The target is 2-dehydro-3-deoxy-phosphogluconate aldolase from Mobiluncus mulieris.

Target sequence: MKLESALPLLRQNPIVPVVVLNRVKDAVPTALALLEGGITSAEVTFRTPVAGACIEEIATKVPDITVGAGTVVNKKQAREAINAGAKFLVSPGCCRKVAKVANSLQVPLLPGVASPTDIMHVLDWGVDVVKFFPAVALGGLPLVKAYLGPFPQLKVMPTGGISLDNMGDWLRHPNVPAVGGSWMCALKLIESGSFSEIVRLSREATEKVKGFRS

Starting minibinder sequence: GEEERREREERRERRRIQRRLMRILIRLLDENDDDDEIDEIANAIVLVVTAFLENGRLPTRSEIYEAVEKKFGDSMTSKNKEFLEKFLDAFFN

Structure prediction before any mutation:
Amino acid sequence: MKLESALPLLRQNPIVPVVVLNRVKDAVPTALALLEGGITSAEVTFRTPVAGACIEEIATKVPDITVGAGTVVNKKQAREAINAGAKFLVSPGCCRKVAKVANSLQVPLLPGVASPTDIMHVLDWGVDVVKFFPAVALGGLPLVKAYLGPFPQLKVMPTGGISLDNMGDWLRHPNVPAVGGSWMCALKLIESGSFSEIVRLSREATEKVKGFRS
Amino acid sequence: GEEERREREERRERRRIQRRLMRILIRLLDENDDDDEIDEIANAIVLVVTAFLENGRLPTRSEIYEAVEKKFGDSMTSKNKEFLEKFLDAFFN
Repeated sequence: MKLESALPLLRQNPIVPVVVLNRVKDAVPTALALLEGGITSAEVTFRTPVAGACIEEIATKVPDITVGAGTVVNKKQAREAINAGAKFLVSPGCCRKVAKVANSLQVPLLPGVASPTDIMHVLDWGVDVVKFFPAVALGGLPLVKAYLGPFPQLKVMPTGGISLDNMGDWLRHPNVPAVGGSWMCALKLIESGSFSEIVRLSREATEKVKGFRS
Repeated sequence: GEEERREREERRERRRIQRRLMRILIRLLDENDDDDEIDEIANAIVLVVTAFLENGRLPTRSEIYEAVEKKFGDSMTSKNKEFLEKFLDAFFN
């Protein structure tokens, strides 16, 4: 098994919003607001029953966003996400059955890792970039630096506790092509219709990234 | 202008074809769950079709069949041939 690399996606998308949607009607306006702010990817989580429908709406109506699925924890969700048009999958941990689906259909997977054992498993699948989750709670960049001793080629996308204030520490590291976070698309903003605030927060983040990637 | 409109239409068409490819394969994989041999042929089909689309054209039925068969050589089984034929029937019909 050799999974398709997610690195090209992440190098083009240093901010990957983690989007929770309770209503299908909010999918397109949220994606459009992210895009107006300069963000061109989004992972829509399977934490709600409408995730598949939301992914399909974004994939169909906002194709300039590379939409993926987050919180993919089993084979059924992986298939549902891909059927809906997801271009990548993100899991909170590493599940071989999810990896097999992703491999068979040549869809990139960002499996979650929290230990050297997790890293060893996903490297055996041919994965080159992983979700480091929950990043801050596990110990942050110091822990990643420790992993780079035995796994010097590993790339990580930290998720969990990422904010505008701390994303620079992560993104300046050469083994961190992107960060995952939700501050620009918090559920409260979406459900109150505060899409102009989503644009503002997204633009603030993308402008700050330009300062790190010079 | 006219070039930007043409490029947008080509991207839309490629996305439509890719979506159709995935939907057909997922349906057929559901019929053959947990079969590594079938997973390998499905992977080969994705790689072949995607390569043709990246080169700017839709492959024919025989082009897909021959390219997938070449990847497997003499090790292509009757099960793999049946899966490939079912895919081609759905994709082109």

Structures and outcomes alike are computed rather than measured, with each mutation's effect inferred from how favorably the predicted interface is rated.

The first mutant carries R15F and L29M, both in helix 1 of the binder, and computed binding goes up relative to the starting design. R15 lies against target P63, whereas F15 meets target A59 and K87, whose methyl group and long aliphatic stem plausibly suit an aromatic ring. M29 keeps the leucine's contact with target L105. Binder R19 and N43 also gain hydrogen bonds to the backbone of target N83 and S104, respectively. Neither mutation can be credited alone, and both are carried forward in the reference, the best design so far.

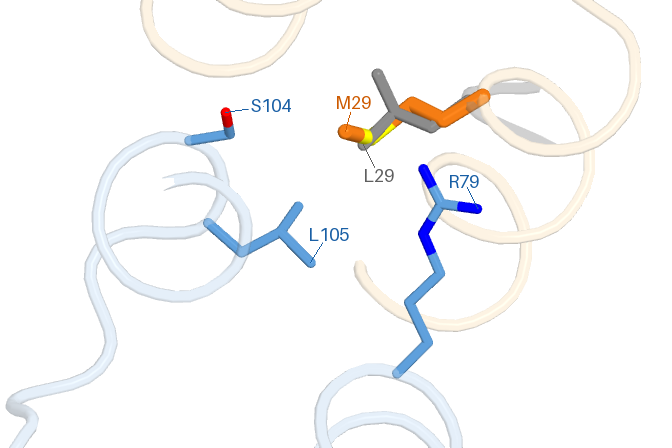
L29M beside target R79, S104 and L105, with the old side chain in gray, the new one in orange and target residues in blue. The close-ups each come from a single predicted structure, whose polar contacts are dashed; some don't hold up in repeat predictions, and the text doesn't count them.

With F15V and D39T, computed binding goes down sharply. Valine, probably too short to reach target A59 and K87, finds no stable partner. Position 39 in helix 2 only grazes target K100 and S104, whether aspartate or threonine. The newly gained hydrogen bonds disappear, as does the contact of binder M29 with target L105. Losing the ring is the more visible cause, although D39T may contribute.

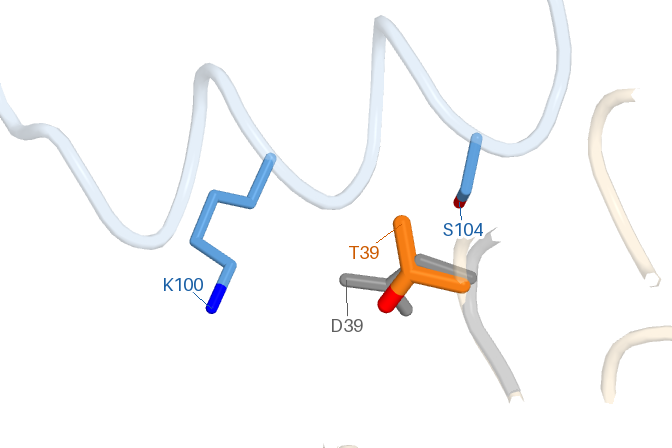
D39T with target K100 and S104.

R19E and R23F together send computed binding far down. In the reference, both helix 1 arginines form salt bridges with target E56, and R19 also bonds to the backbone of target N83 and rests on G85. E19 has no lasting contact, and F23 merely brushes target N83. The pair removes positive charge and adds a carboxylate near an acidic target residue, which likely turns attraction into repulsion.

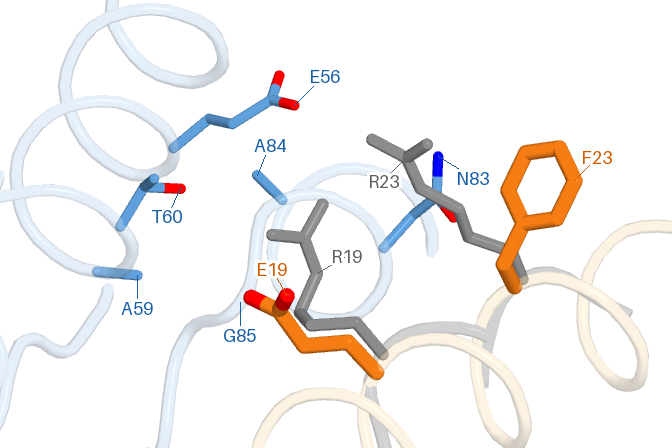
R19E and R23F near target E56, N83 and G85.

The single mutation I26Y brings computed binding down steeply. I26, in helix 1, nestles among target R79, I82, N83 and L105, where a branched hydrocarbon can cover nonpolar surface. With tyrosine, the binder cannot be placed reliably on the target, suggesting that the site has no room for a large ring with a polar tip.

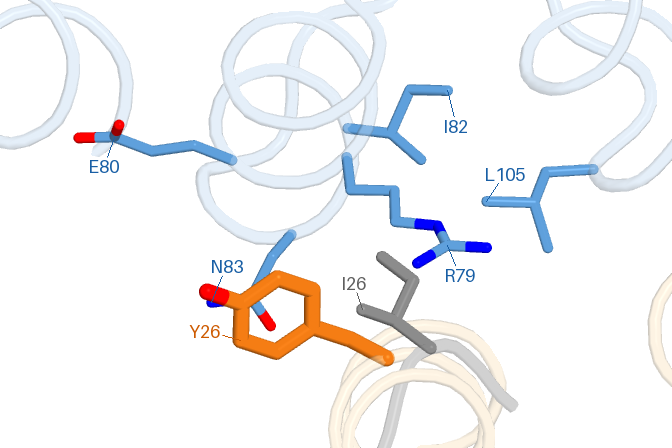
I26Y among target R79, I82, N83 and L105.

When M29E is paired with D39T, computed binding again goes far down. In the reference, M29 touches target L105, while D39 skirts target K100 and S104. The mutant's placement is too uncertain for new contacts to be read. A charge beside a leucine would plausibly be costly, but D39T has now appeared in two large losses and cannot be dismissed.

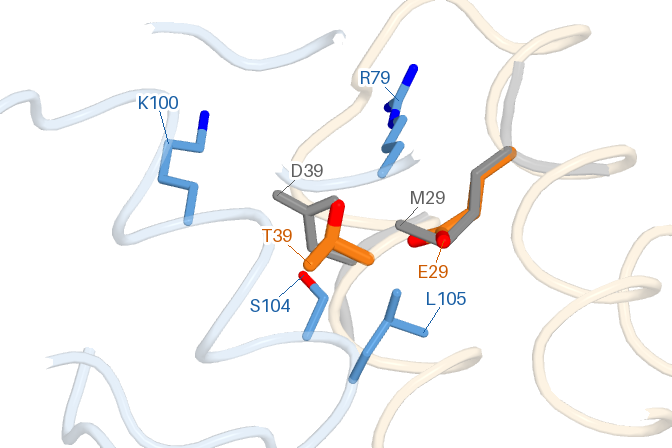
M29E and D39T, laid onto the reference pose, with target R79, K100, S104 and L105.

Combining R23T with I26E drives computed binding down by a wide margin. The binder adopts a different pose, in which T23 has nothing to replace the salt bridge to target E56. E26 lies against target K76, away from the isoleucine's site around target I82 and L105. That nonpolar surface probably disfavors a carboxylate, though the lost arginine may matter too.

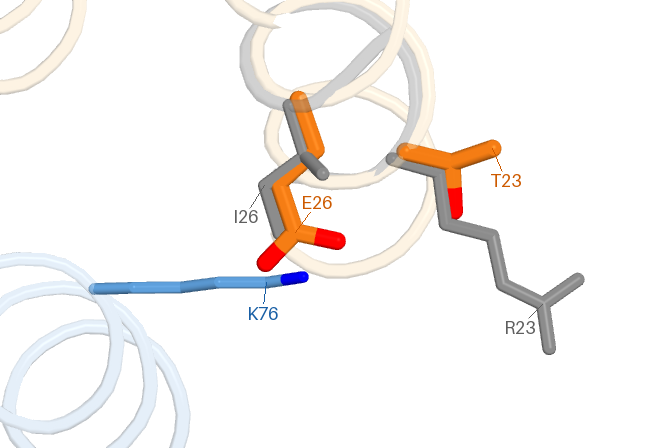
I26E and R23T with target K76, the reference binder laid onto the mutant's pose.

The next mutant joins R11T to I26Y, and its computed binding is far down. Binder R11, in helix 1, has no persistent target partner in the reference. As with I26Y alone, no dependable arrangement of the complex emerges, so the tyrosine seems sufficient to explain the loss.

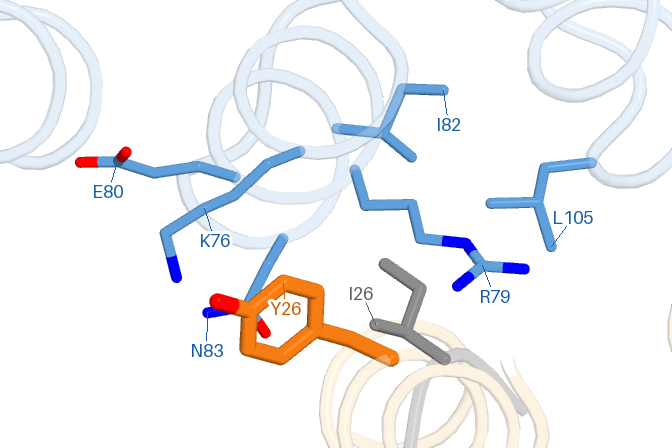
I26Y with nearby target residues, including K76, R79, I82 and L105.

Computed binding goes down with I26V and D34P. Valine still reaches target R79 and N83 but, being one carbon smaller, loses I82 and L105. In the binder's loop, proline rests against target R79 and gives up the aspartate's salt bridges to K75 and R79. Binder R19 also loses its bond to the backbone of target N83. Reduced nonpolar packing and lost charge pairing could each contribute.

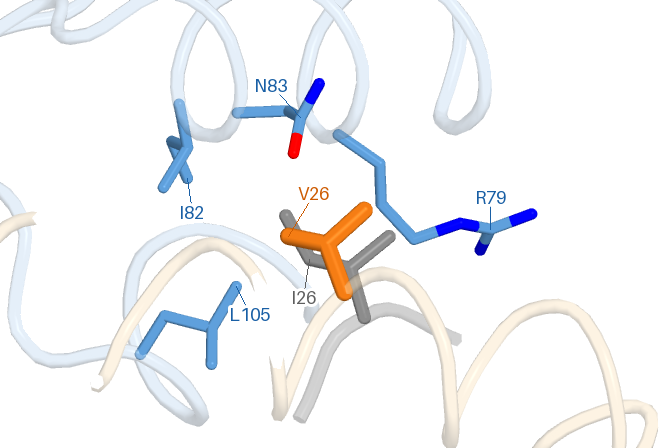
I26V beside target R79, I82, N83 and L105.

For M22R with D30E, both in helix 1, computed binding goes up. R22 preserves the methionine's packing against target I82 and L105, extends it to V107, and hydrogen-bonds to the target backbone at L105 and Q106. Arginine appears well suited here, since its stem covers nonpolar side chains while its tip donates to carbonyls. Binder R23 also gains packing and a hydrogen bond at target N83. These gains seem to outweigh the costs: E30 lacks the aspartate's salt bridge to target R79, binder M29 leaves target L105, and binder N43 loses a bond to target S104. Both mutations enter the reference.

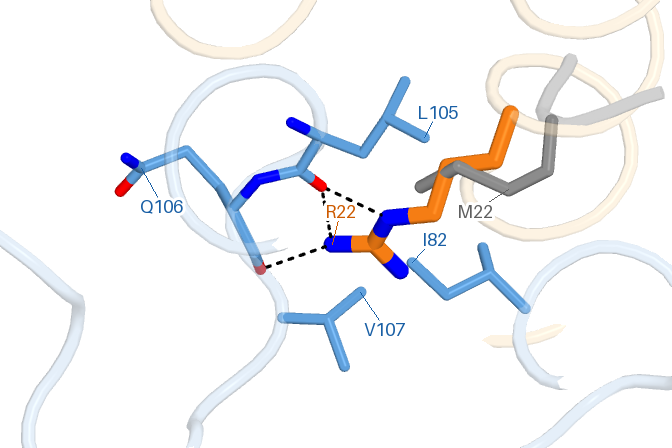
M22R with target I82, L105, Q106 and V107.

D39K alone takes computed binding far down. Where the aspartate only skims target S104, lysine hydrogen-bonds to target N103 and leans on Q106. The binder shifts, however, so that F15 trades target K87 for E56 and A84, and binder R19 trades target A84 and G85 for N83. The new contacts on helix 2 apparently come at the expense of how helix 1 sits.

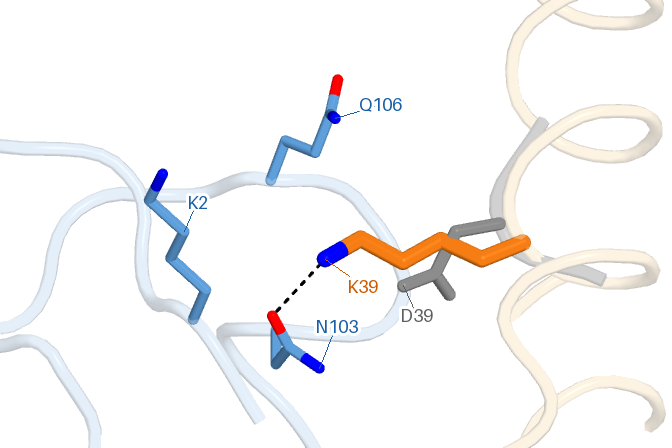
D39K with target K2, N103 and Q106, the reference binder laid onto the mutant's pose.

In the mutant bearing R22K and I26T, computed binding goes down. K22 retains target I82, V107 and the backbone bond to L105, but loses packing on L105 and the bond to Q106, perhaps because an amine spans less than a guanidinium group. T26 hydrogen-bonds to target N83 but also lets go of L105. Binder M29 regains that leucine, evidently without making up the difference.

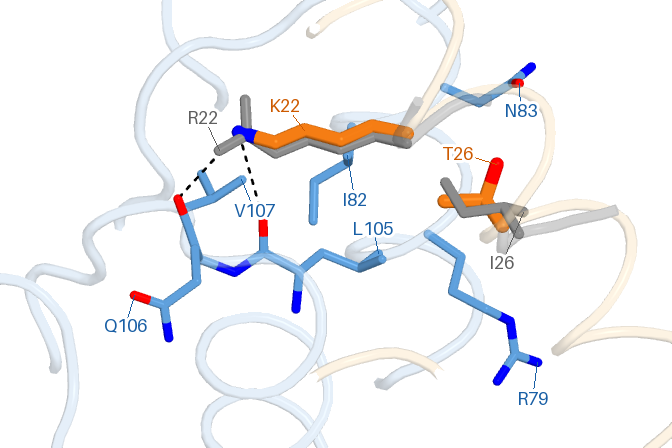
R22K and I26T near target I82, N83, L105, Q106 and V107.

I26S together with V46H pushes computed binding down heavily. In the reference, both positions contact target L105, with V46 reaching from helix 2 and also touching target Q106. The mutant yields no trustworthy pose. Making both side chains more polar probably weakens the hydrophobic center of the interface, though their effects cannot be separated.

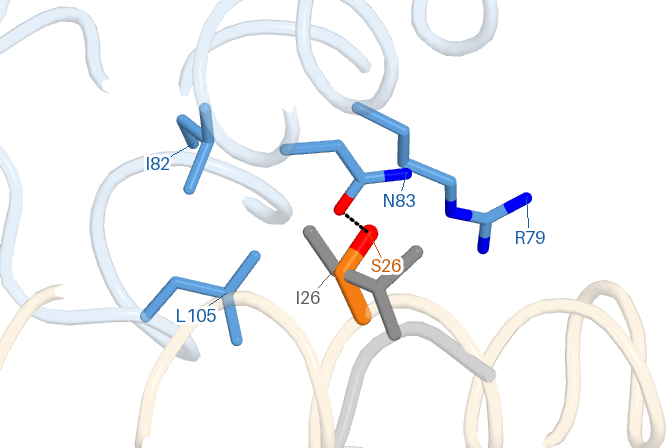
I26S among target R79, I82, N83 and L105.

R23Y and N43S leave computed binding essentially unchanged. Y23 loses the arginine's hydrogen bond to target N83 and scarcely meets that residue. S43, in helix 2, keeps its packing and main-chain bond with target S104, and exchanges a bond to target N103 for one to Q106. Salt bridges appear from binder R8 and R11 to target D64 and from binder D39 to target K100, while binder R19 and I26 lose target A84 and I82, respectively. Gains and losses may cancel, and the reference is retained.

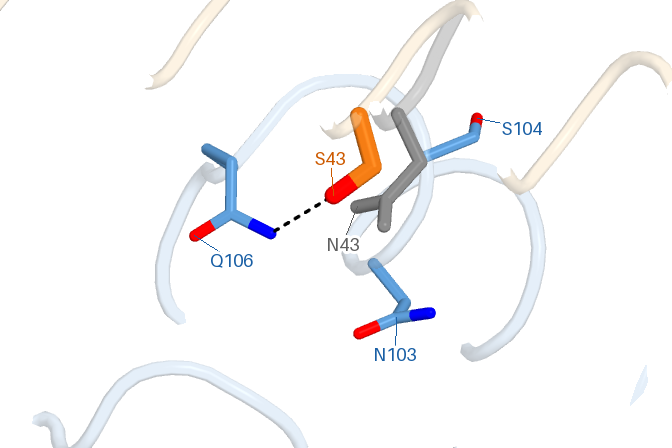
N43S beside target N103, S104 and Q106.

Introducing R19G and L47N moves computed binding down. Glycine gives up the arginine's salt bridge to target E56, its backbone bond to A84 and its contact with G85, and may also loosen helix 1. In helix 2, N47 hydrogen-bonds to target Q106 where leucine packed against it. Binder R23 loses its bond to target N83 as well. The visible losses lie in helix 1, but L47N is not tested separately.

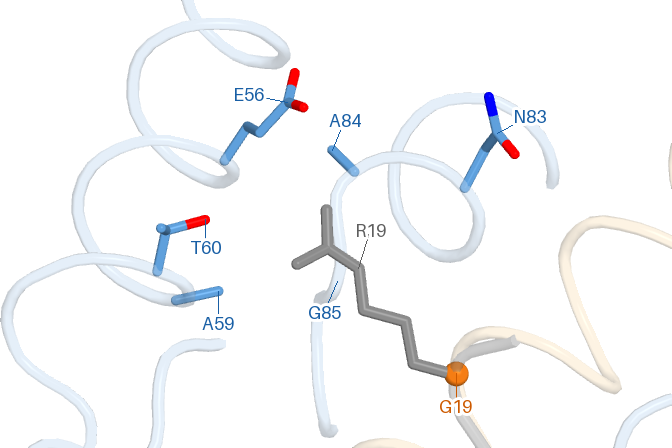
R19G near target E56, A84 and G85.

With R23L by itself, computed binding goes down. Leucine still lies against target N83 but cannot donate a side-chain hydrogen bond to its backbone. That bond probably helps, and its loss in the earlier R23Y mutant may have been offset by the other contacts gained there.

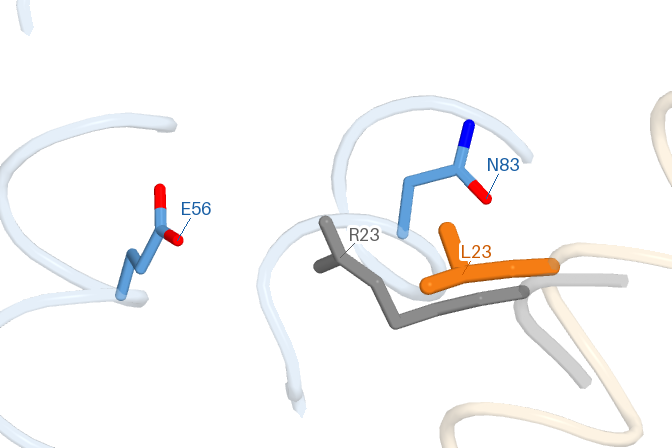
R23L with target E56 and N83.

With L47G by itself, computed binding goes up. Glycine all but abandons the leucine's contact with target Q106, yet the backbone of binder N43 gains a hydrogen bond to that glutamine, and binder D39 settles against target S104. Removing bulk may let helix 2 sit more closely, despite glycine's usual cost in a helix. L47G joins the reference.

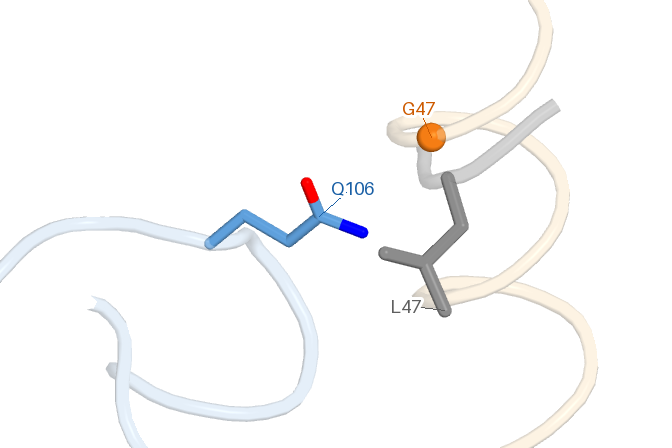
L47G beside target Q106.

R19L combined with A42S sends computed binding up. L19 keeps only the contact with target G85, giving up the arginine's salt bridge to E56 and its backbone bonds to N83 and A84. Position 42 in helix 2 stays at the fringe of target S104 as either residue. The contacts do not explain this gain, and both mutations are kept.

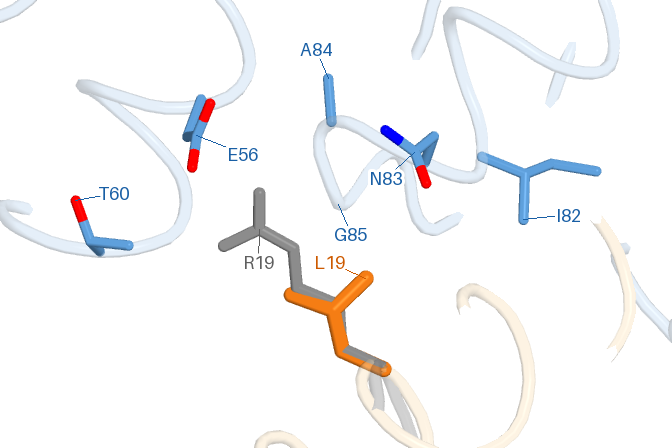
R19L near target E56, N83, A84 and G85.

This mutant is the best design overall, carrying R15F, R19L, M22R, L29M, D30E, A42S and L47G. Its computed binding is far above that of the starting design, and its interface is predicted with confidence.

Final sequence: GEEERREREERRERFRIQLRLRRILIRLMEENDDDDEIDEISNAIVGVVTAFLENGRLPTRSEIYEAVEKKFGDSMTSKNKEFLEKFLDAFFN

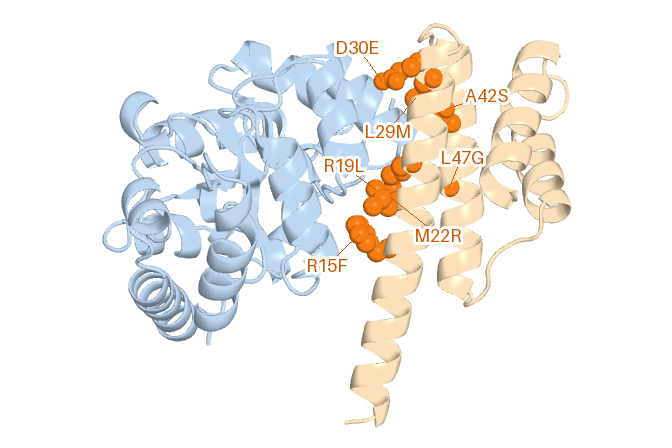
The final complex, with the target in pale blue, the binder in pale orange and side chains that differ from the start as orange spheres.

The predictions favor a binder that covers target I82 and L105 with nonpolar groups of the right size. Isoleucine at binder position 26 appears central, supported around target L105 by binder L25, M29 and V46. Every mutant that replaces it lowers computed binding, although only tyrosine is tested alone. Arginine is favored at binder position 22, where it combines packing with bonds to the target backbone at L105 and Q106, and phenylalanine at position 15, against target A59, G85 and K87, though each arrives with a second mutation.

Around this center, the favored design has polar partners: binder R23 for target E56 and N83, binder N43 for target N103, S104 and Q106, binder R8 for target D64, and binder D34 and D36 for target K75 and K100. Binder position 47 does best with glycine among the residues tried, and position 19 can do without its salt bridge when it holds leucine. The predictions argue against tyrosine at 26, lysine at 39 and leucine at 23. Less directly, from paired mutations, they also discourage small or polar residues at 26, valine at 15, glutamate or glycine at 19, threonine at 39, and charged or polar replacements at 29 and 46.